# Antibody swaps against an HTH luxR-type domain-containing protein

The target is an HTH luxR-type domain-containing protein: MTARPENCVDLSAVGDDDRKILNLLYAGFSDASIARRLGVGHRTVQRRVQRLMEQLRANGRVALGARAQELGLLRAMRPPYETGGHPLERTPSRNP

The starting antibody Fv, numbered sequentially along each chain: VH: QVQLQESGPGLVKPSETLSLTCTVSGGSLSVYQWTWIRQPPGKGLEWIGYITFVGLGFYNPSLKSRVTISVDTSKSQFSLKLSSVTAADTAVYYCATSVRPDEGSDVVMDVWGHGTTVTVSS VL: DIQMTQSPSSVSASVGDRVTITCRASQGIEDALAWYQQKPGKAPKLLIYAASSLQSGVPSRFSGSGSGTDFTLTISSLQPEDFATYYCQQSYDLSRTFGQGTKVEIK

The predicted pose of the binder on its target:
Amino acid sequence: MTARPENCVDLSAVGDDDRKILNLLYAGFSDASIARRLGVGHRTVQRRVQRLMEQLRANGRVALGARAQELGLLRAMRPPYETGGHPLERTPSRNP
Amino acid sequence: QVQLQESGPGLVKPSETLSLTCTVSGGSLSVYQWTWIRQPPGKGLEWIGYITFVGLGFYNPSLKSRVTISVDTSKSQFSLKLSSVTAADTAVYYCATSVRPDEGSDVVMDVWGHGTTVTVSS
Amino acid sequence: DIQMTQSPSSVSASVGDRVTITCRASQGIEDALAWYQQKPGKAPKLLIYAASSLQSGVPSRFSGSGSGTDFTLTISSLQPEDFATYYCQQSYDLSRTFGQGTKVEIK
Repeated sequence: MTARPENCVDLSAVGDDDRKILNLLYAGFSDASIARRLGVGHRTVQRRVQRLMEQLRANGRVALGARAQELGLLRAMRPPYETGGHPLERTPSRNP
Repeated sequence: QVQLQESGPGLVKPSETLSLTCTVSGGSLSVYQWTWIRQPPGKGLEWIGYITFVGLGFYNPSLKSRVTISVDTSKSQFSLKLSSVTAADTAVYYCATSVRPDEGSDVVMDVWGHGTTVTVSS
Repeated sequence: DIQMTQSPSSVSASVGDRVTITCRASQGIEDALAWYQQKPGKAPKLLIYAASSLQSGVPSRFSGSGSGTDFTLTISSLQPEDFATYYCQQSYDLSRTFGQGTKVEIK
């Protein structure tokens, strides 16, 4: 990327952690739920979402989701009902 | 009052995997994050990464290819694995966490373990 | 990553002196800055969070100020137990970065 043309988006500024945020937004989690899942405060989530909207030139969260999908930043996710619901303290990465 | 204690081998050979465990007592693994930090001799603190209760890990970019952090709630433990170690990985390793409620504030580390020294030597 | 630069690297001071340590972020981080104290052979201890909020149990001679890119830790009247190394850390990003440290030594 050489200049900042009005229609150019710099994807190099969208890191792995930003993609995790985008996927949680796409899955429909609230900022509070995203914050708990990321291990951060609400302010961090709000700042990163705002920054992503600016970086991807999206006016709002629906637009952000659409831009993220258009730019290939989302991973395919299985529908939530296939994985089953859970109480508040889920441990998805562990098996006894 | 949450307490943290690091454990693991104090000596690791080059090219092998460093493996440490942090044992949590006086509280639940349901706090925000489970963090590893290290400090090479005579140098500053280096954040390694953390893991959350849903298994999402976040790592220092310079270490990311070699680091795995995991949680075992049945043992009240979380662990660090650092692969392909060199002498540059010699450090005191700390585990840490935040026990403050989620009130919208940024998360900081207000509980630390005592640290364990790991030396990488032939 | 957001880089945190502390100055000075060290300071020699006497008991009773006012000591000021600065921390500069490579980009704006609002008030998402913490200060830690570390004594030799001990784990770090949280002093200040959110740039200026004093952690419970920390003496009131410690204070923090600043926002954006420039932050200051002040010890209003240095005590013998305050000889330590001090670190800033940003909590603005998911990736948490420490400053390189400032050692406060007895003159």

Every structure and binding effect described here is computed, not measured.

1. Is predicted binding lower or higher after heavy-chain Y50H with light-chain Y92Q? Result: Lower. Y50, in CDR-H2, rests on the target's L38 and hydrogen-bonds to its backbone, while Y92, in CDR-L3, lies against target R47 and bonds to it through its own backbone. The variant cannot be placed reliably. Shorter, polar side chains may cover these surfaces poorly, but neither swap can be blamed individually.

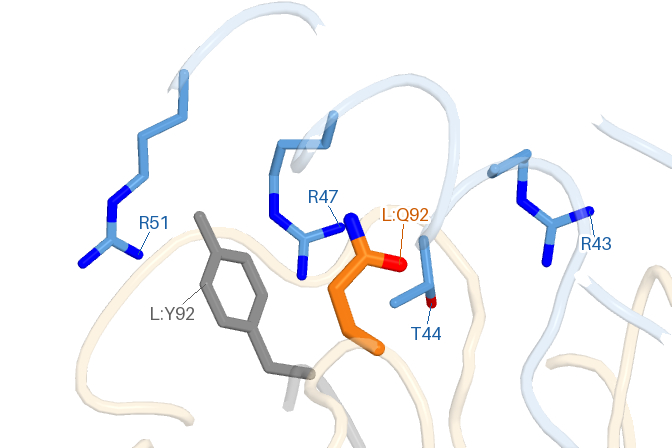
Light-chain Y92Q near target R43, T44, R47 and R51, with the old side chain gray, the new one orange and target residues blue. Dashes in these pictures mark polar contacts in a single prediction; a bond that most other predictions lack is treated as absent in the text.

2. True or false: heavy-chain D102K with light-chain E30M weakens predicted binding. Result: True. D102, in CDR-H3, only grazes target R36 and H42, but E30, in CDR-L1, forms salt bridges with R43 and R47. No dependable pose emerges for the variant. Trading acids for lysine and methionine plausibly suits this arginine-rich surface badly.

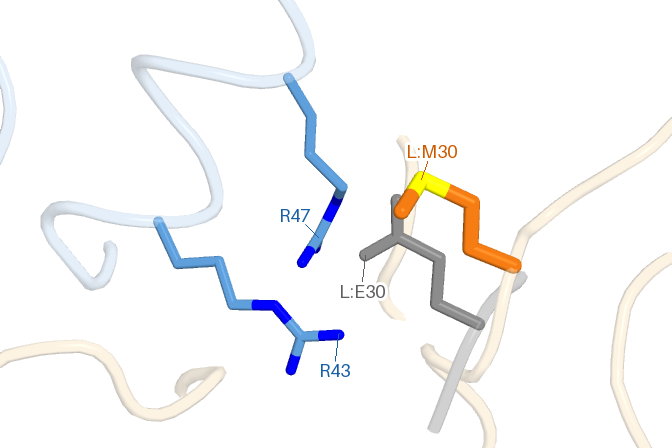
Light-chain E30M beside target R43 and R47.

3. Would light-chain E30D strengthen the modelled grip? Result: No, it stays roughly where it was. Aspartate keeps the charge but is shorter, and only brushes target R43 and R47. Light-chain Y92 also loses its backbone bond to R47. The original salt bridges seem dispensable here, and the starting design remains the best design so far.

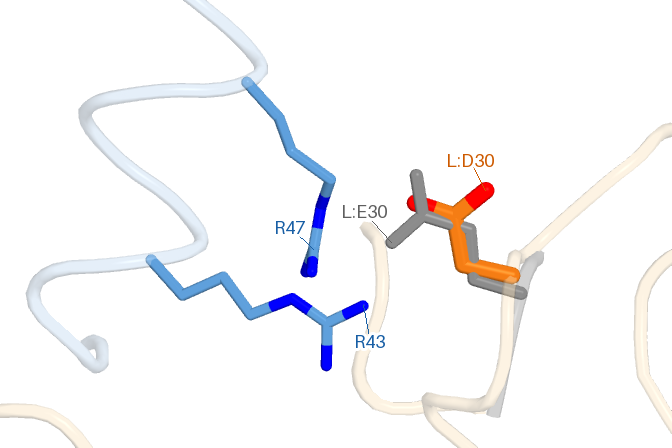
Light-chain E30D beside target R43 and R47.

4. Does the variant with heavy-chain D106E and light-chain E30L retain less predicted affinity than the best design so far? Result: Yes, it retains less. D106, in CDR-H3, hydrogen-bonds to target T44 and pairs with R47, which light-chain E30 also engages. The new binding geometry is uncertain. A longer acid could fit poorly, or the leucine's lack of charge could matter.

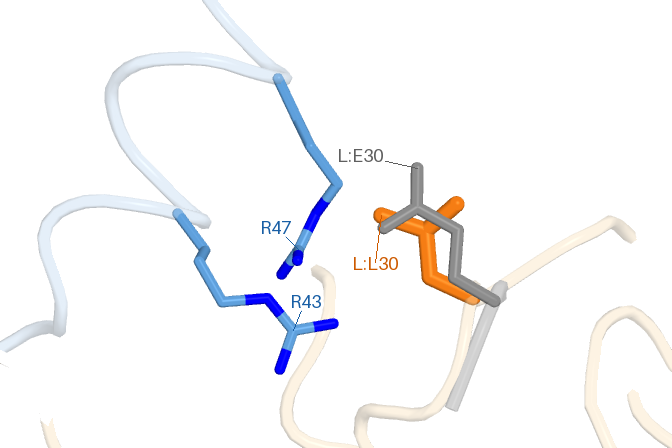
Light-chain E30L near target R43 and R47, with the variant overlaid on the earlier pose.

5. Would heavy-chain Y32E/T52E be a step backward? Result: Yes, predicted binding worsens. Y32, in CDR-H1, lies against target G39. T52, in CDR-H2, fits against R37 and L38 and hydrogen-bonds to the R37 backbone. The variant has no trustworthy pose. Even on a basic target, glutamate may be a poor substitute for residues that fit closely against backbone and nonpolar atoms.

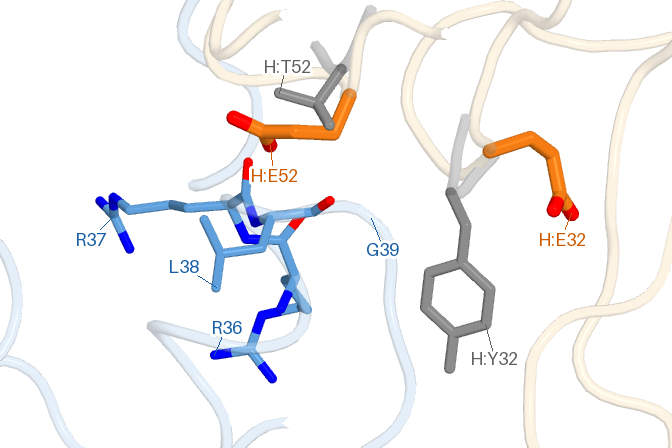
Heavy-chain Y32E/T52E near target R36 to G39, with the variant overlaid on the earlier pose.

6. Is predicted binding lower or higher after light-chain L94I? Result: Neither; essentially the same. This CDR-L3 leucine touches target D17 and V40, and isoleucine keeps only the D17 contact. The position appears to tolerate a hydrophobic side chain of different shape. The swap is not kept.

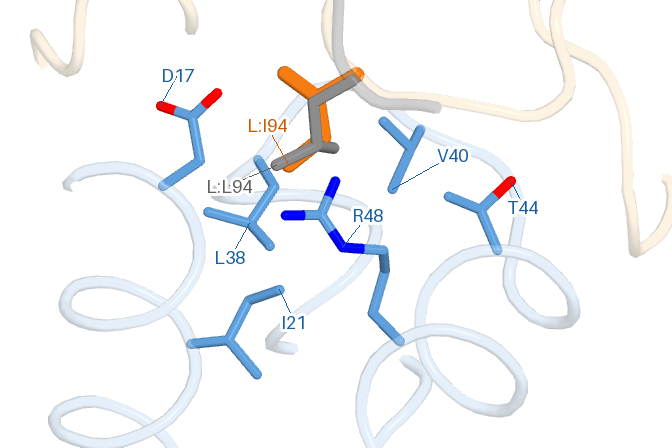
Light-chain L94I among target D17, I21, L38, V40, T44 and R48.

7. True or false: heavy-chain R100Y/V107P weakens predicted binding. Result: False, it becomes stronger. In CDR-H3, R100 has no lasting contact, whereas Y100 lies against target R36 and V40 and hydrogen-bonds to the backbone of A35 and V40. P107 retains valine's contact with V40. The pose moves, breaking salt bridges from heavy-chain K64 to target D16, light-chain E30 to R43 and light-chain D93 to R48. The tyrosine's fit and a stiffer loop could both contribute, and both swaps are carried forward.

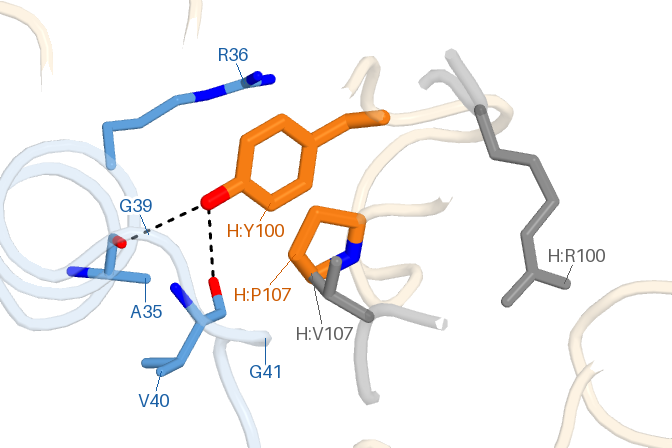
Heavy-chain R100Y/V107P against target A35, R36, G39, V40 and G41.

8. Would heavy-chain Y50F/T52N strengthen the modelled grip? Result: No, it weakens the grip greatly. Y50 and T52 hydrogen-bond to the backbone of target L38 and R37, respectively. Phenylalanine has no hydroxyl, asparagine has a different shape and reach from threonine, and the variant finds no reliable placement. These backbone bonds may be anchors, although their separate roles are unresolved.

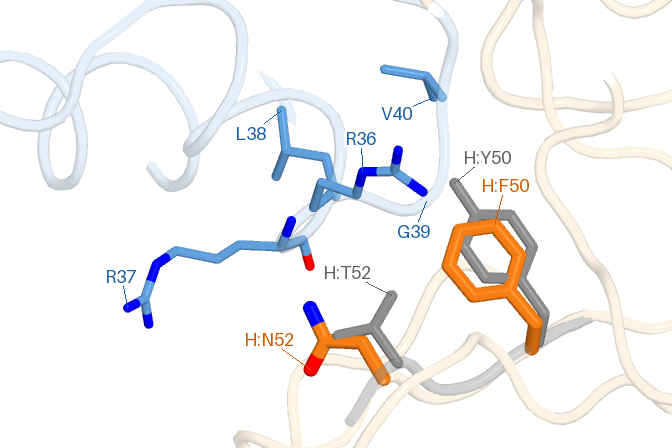
Heavy-chain Y50F/T52N near target R36 to V40, with the variant overlaid on the earlier pose.

9. Does the heavy-chain T52A variant retain less predicted affinity than the best design so far? Result: Yes, far less. Alanine lacks the hydroxyl and methyl with which threonine can both bond to the target's R37 backbone and nestle against R37 and L38. The pose becomes uncertain. This lone swap shows that T52 matters in the model, probably through that combination of bonding and fit.

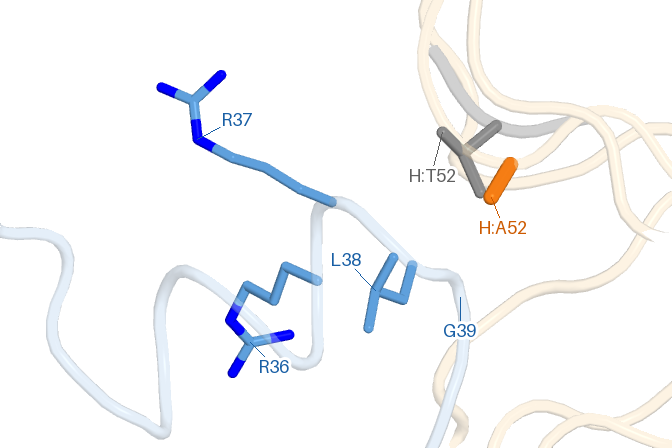
Heavy-chain T52A beside target R36 to G39.

10. Would heavy-chain F53L with light-chain E30R be a step backward? Result: Yes, predicted binding worsens. F53, in CDR-H2, covers target R36 and R37, while leucine merely skims L88. Light-chain R30 still lies against target R47, but like charges replace the salt bridge. Heavy-chain Q33 and D106 gain hydrogen bonds as light-chain Y92 loses its bonds to T44 and R47. Charge repulsion is a plausible cause, though it is not isolated.

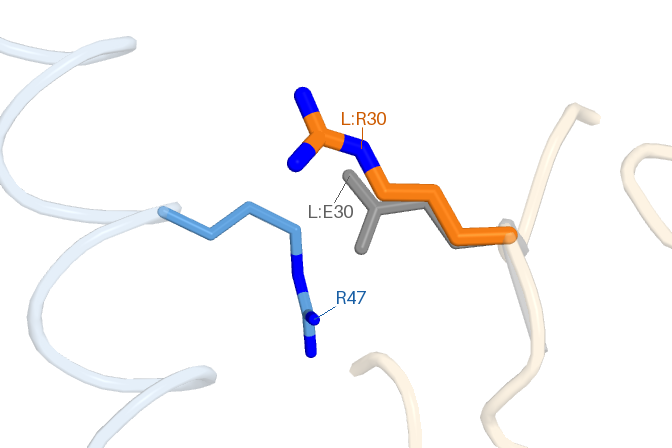
Light-chain E30R beside target R47, with the old binder overlaid on the new pose.

11. Is predicted binding lower or higher after light-chain D93S? Result: Higher, and the swap is kept. In CDR-L3, D93 only grazes target V40, and serine only grazes D17 and R48, so local contacts explain little. The pose shifts: heavy-chain G104 gains backbone bonds to target H42 and R43, and heavy-chain D106 bonds to the G41 backbone, while some packing on R36, R37 and L38 is lost. Removing an unpaired acid near target D17 may allow this repositioning.

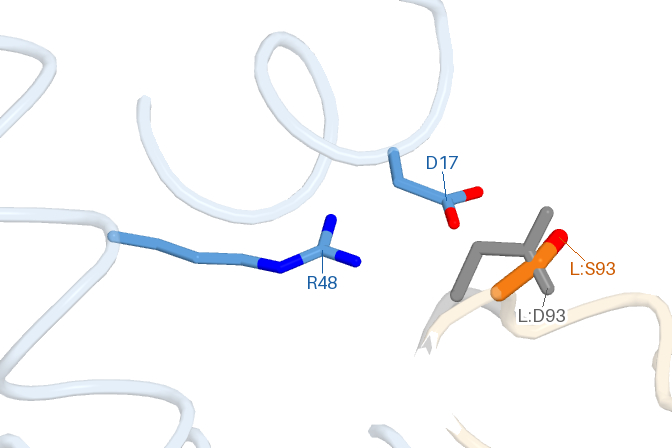
Light-chain D93S near target D17 and R48, with the old binder overlaid on the new pose.

12. True or false: heavy-chain G104D weakens predicted binding. Result: False; it barely shifts. This CDR-H3 position keeps its backbone-to-backbone bonds with target H42 and R43. Aspartate adds side-chain contact with R43 but no evident benefit, so glycine stays.

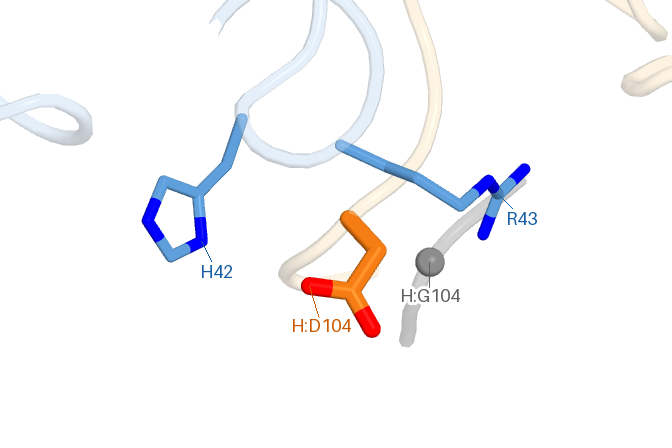
Heavy-chain G104D beside target H42 and R43.

13. Would heavy-chain G104W strengthen the modelled grip? Result: No, it stays about the same. Tryptophan preserves the backbone bonds and lies against target H42 and R43, and in the adjusted pose heavy-chain Y100 regains contact with R36. The position evidently has room for bulk, but more contact does not guarantee a gain. The swap is set aside.

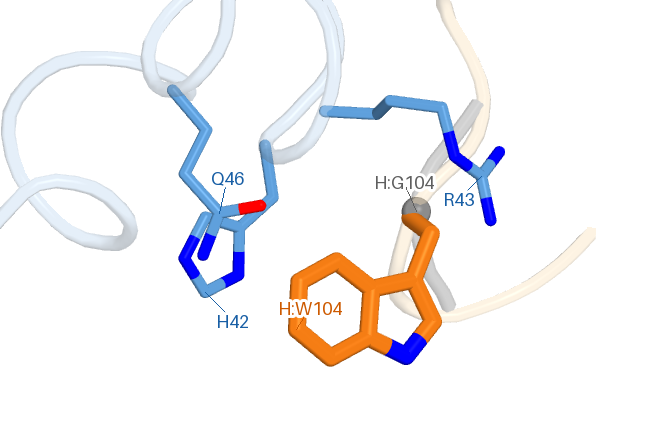
Heavy-chain G104W near target H42, R43 and Q46, with the old binder overlaid on the new pose.

14. Does the heavy-chain D106L variant retain less predicted affinity than the best design so far? Result: Yes, much less. D106 hydrogen-bonds to target T44 and the G41 backbone, and with leucine there is no dependable pose. A branched, greasy side chain may fit badly against this polar spot or disturb the CDR-H3 loop.

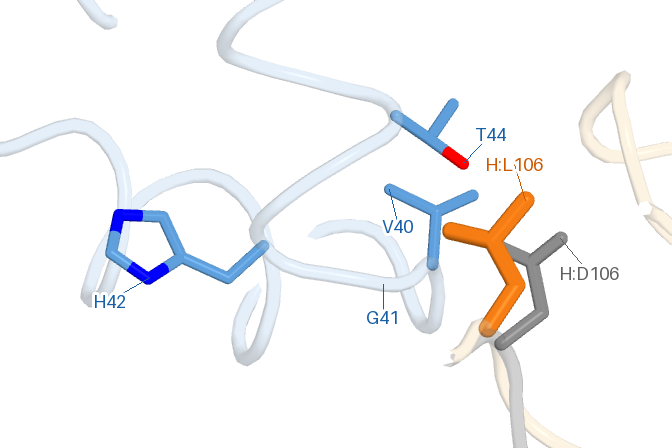
Heavy-chain D106L near target V40, G41, H42 and T44, with the variant overlaid on the earlier pose.

15. Would heavy-chain F53P with light-chain E30Q be a step backward? Result: No, the prediction is more like standing still. Proline gives up F53's contact with target R36. Glutamine stays against R47 but forfeits the salt bridges to R47 and R51, and light-chain L94 loses touch with target K20. Neither the ring nor the charge seems essential here. Neither swap is kept.

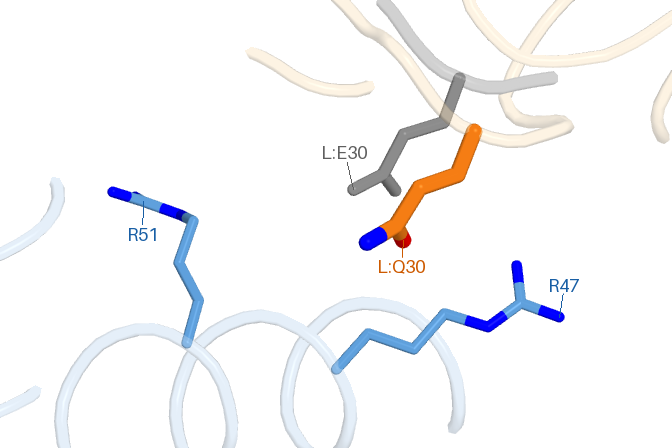
Light-chain E30Q beside target R47 and R51.

16. Is predicted binding lower or higher after heavy-chain D106P? Result: Higher, and the swap is carried forward. Proline surrenders the hydrogen bonds to target G41 and T44, only brushing G41 and R43. As the pose shifts, heavy-chain T52, F53 and Y100 regain packing on L38, R37 and R36, respectively. Heavy-chain P107 leaves G39, and light-chain D31 loses a salt bridge to R47. Since leucine also lacks aspartate's bonding groups yet fares badly, proline's compactness or its restraint on the loop probably makes the difference.

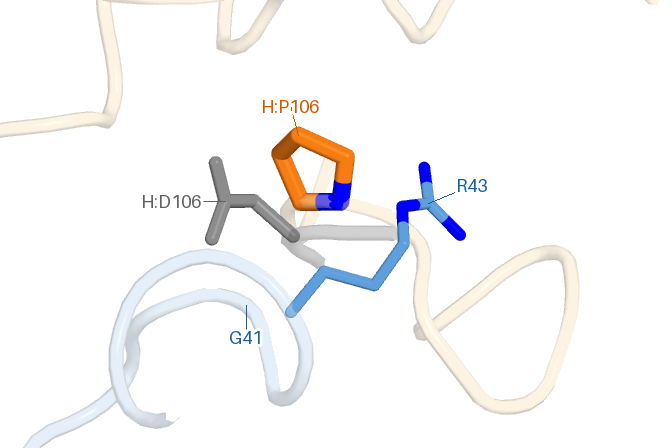
Heavy-chain D106P near target G41 and R43, with the old binder overlaid on the new pose.

17. True or false: heavy-chain F53Y weakens predicted binding. Result: False; it hardly changes. The ring stays on target R36 but leaves R37 as the pose moves. The added hydroxyl finds no bonding partner on the target, which may be why it offers nothing. Phenylalanine stays.

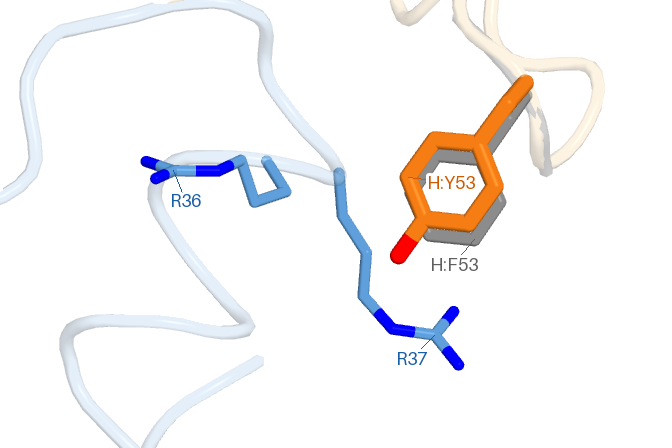
Heavy-chain F53Y beside target R36 and R37.

18. Would heavy-chain G104D with light-chain E30D strengthen the modelled grip? Result: Yes, it strengthens it, and both swaps are kept. G104 bonds only to target R43, whereas D104 pairs with the backbone of both H42 and R43, adds a further hydrogen bond to H42 and rests against R43. Light-chain D30 keeps the salt bridge to R51 and touches R47 without bridging to it. The pose shifts, and the heavy-chain E103 backbone bonds to target R36. Each swap alone changes little in an earlier design, so the gain may depend on their pairing or on swaps adopted since.

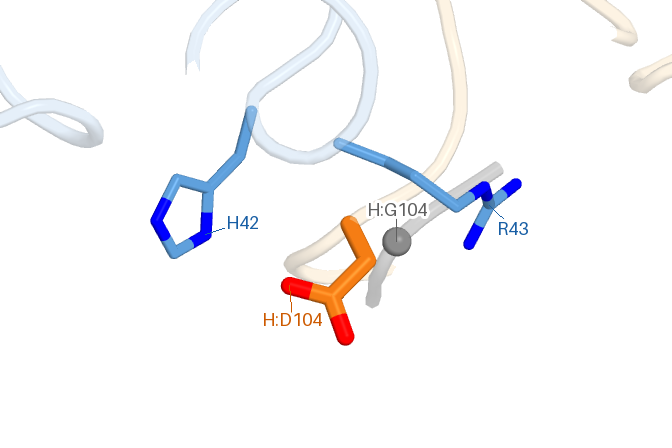
Heavy-chain G104D beside target H42 and R43.

The best design overall comes from round 18 and carries heavy-chain R100Y/G104D/D106P/V107P and light-chain E30D/D93S. It is predicted to bind far better than the start, with a confidently modelled interface.

Its sequence is: VH: QVQLQESGPGLVKPSETLSLTCTVSGGSLSVYQWTWIRQPPGKGLEWIGYITFVGLGFYNPSLKSRVTISVDTSKSQFSLKLSSVTAADTAVYYCATSVYPDEDSPPVMDVWGHGTTVTVSS VL: DIQMTQSPSSVSASVGDRVTITCRASQGIDDALAWYQQKPGKAPKLLIYAASSLQSGVPSRFSGSGSGTDFTLTISSLQPEDFATYYCQQSYSLSRTFGQGTKVEIK

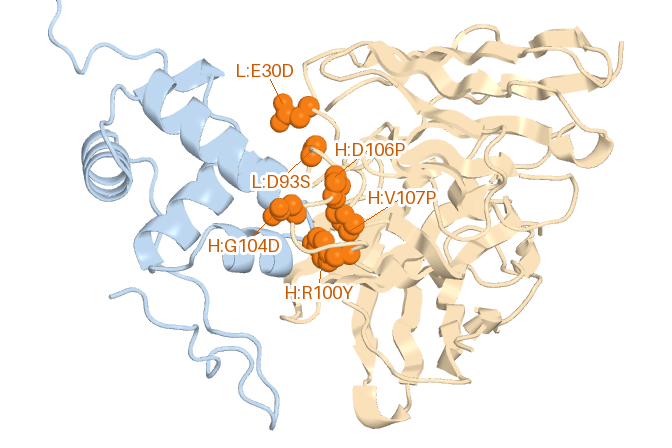
The whole final complex, with the target pale blue, the binder pale orange and side chains that differ from the start as orange spheres.

The predictions favor a binder that hydrogen-bonds to the target's backbone from A35 to R43, across a helix end, a short loop and the start of the next helix. On the heavy chain, they favor the small, hydroxyl-bearing T52 at target R37, with Y50 beside it at L38. In CDR-H3, they favor tyrosine at 100 together with proline at 107 against target V40, and proline at 106. Position 104 bonds through its backbone and accepts small or large side chains, with aspartate in the best combination.

On the light chain, the predictions favor a small, neutral serine at 93 near target D17. The best design also holds Y92 against target T44 and R48, a hydrophobic residue at 94, and acids at 30 and 31 facing R51 and R43. Light-chain 30 and heavy-chain 53 allow some variation.

The predictions argue most clearly against alanine at heavy-chain 52 and leucine at heavy-chain 106. Paired swaps also caution against replacing heavy-chain Y50 or adding positive charge near the target's arginines. Despite the target's basic surface, backbone bonding and loop shape appear to count for more than extra salt bridges.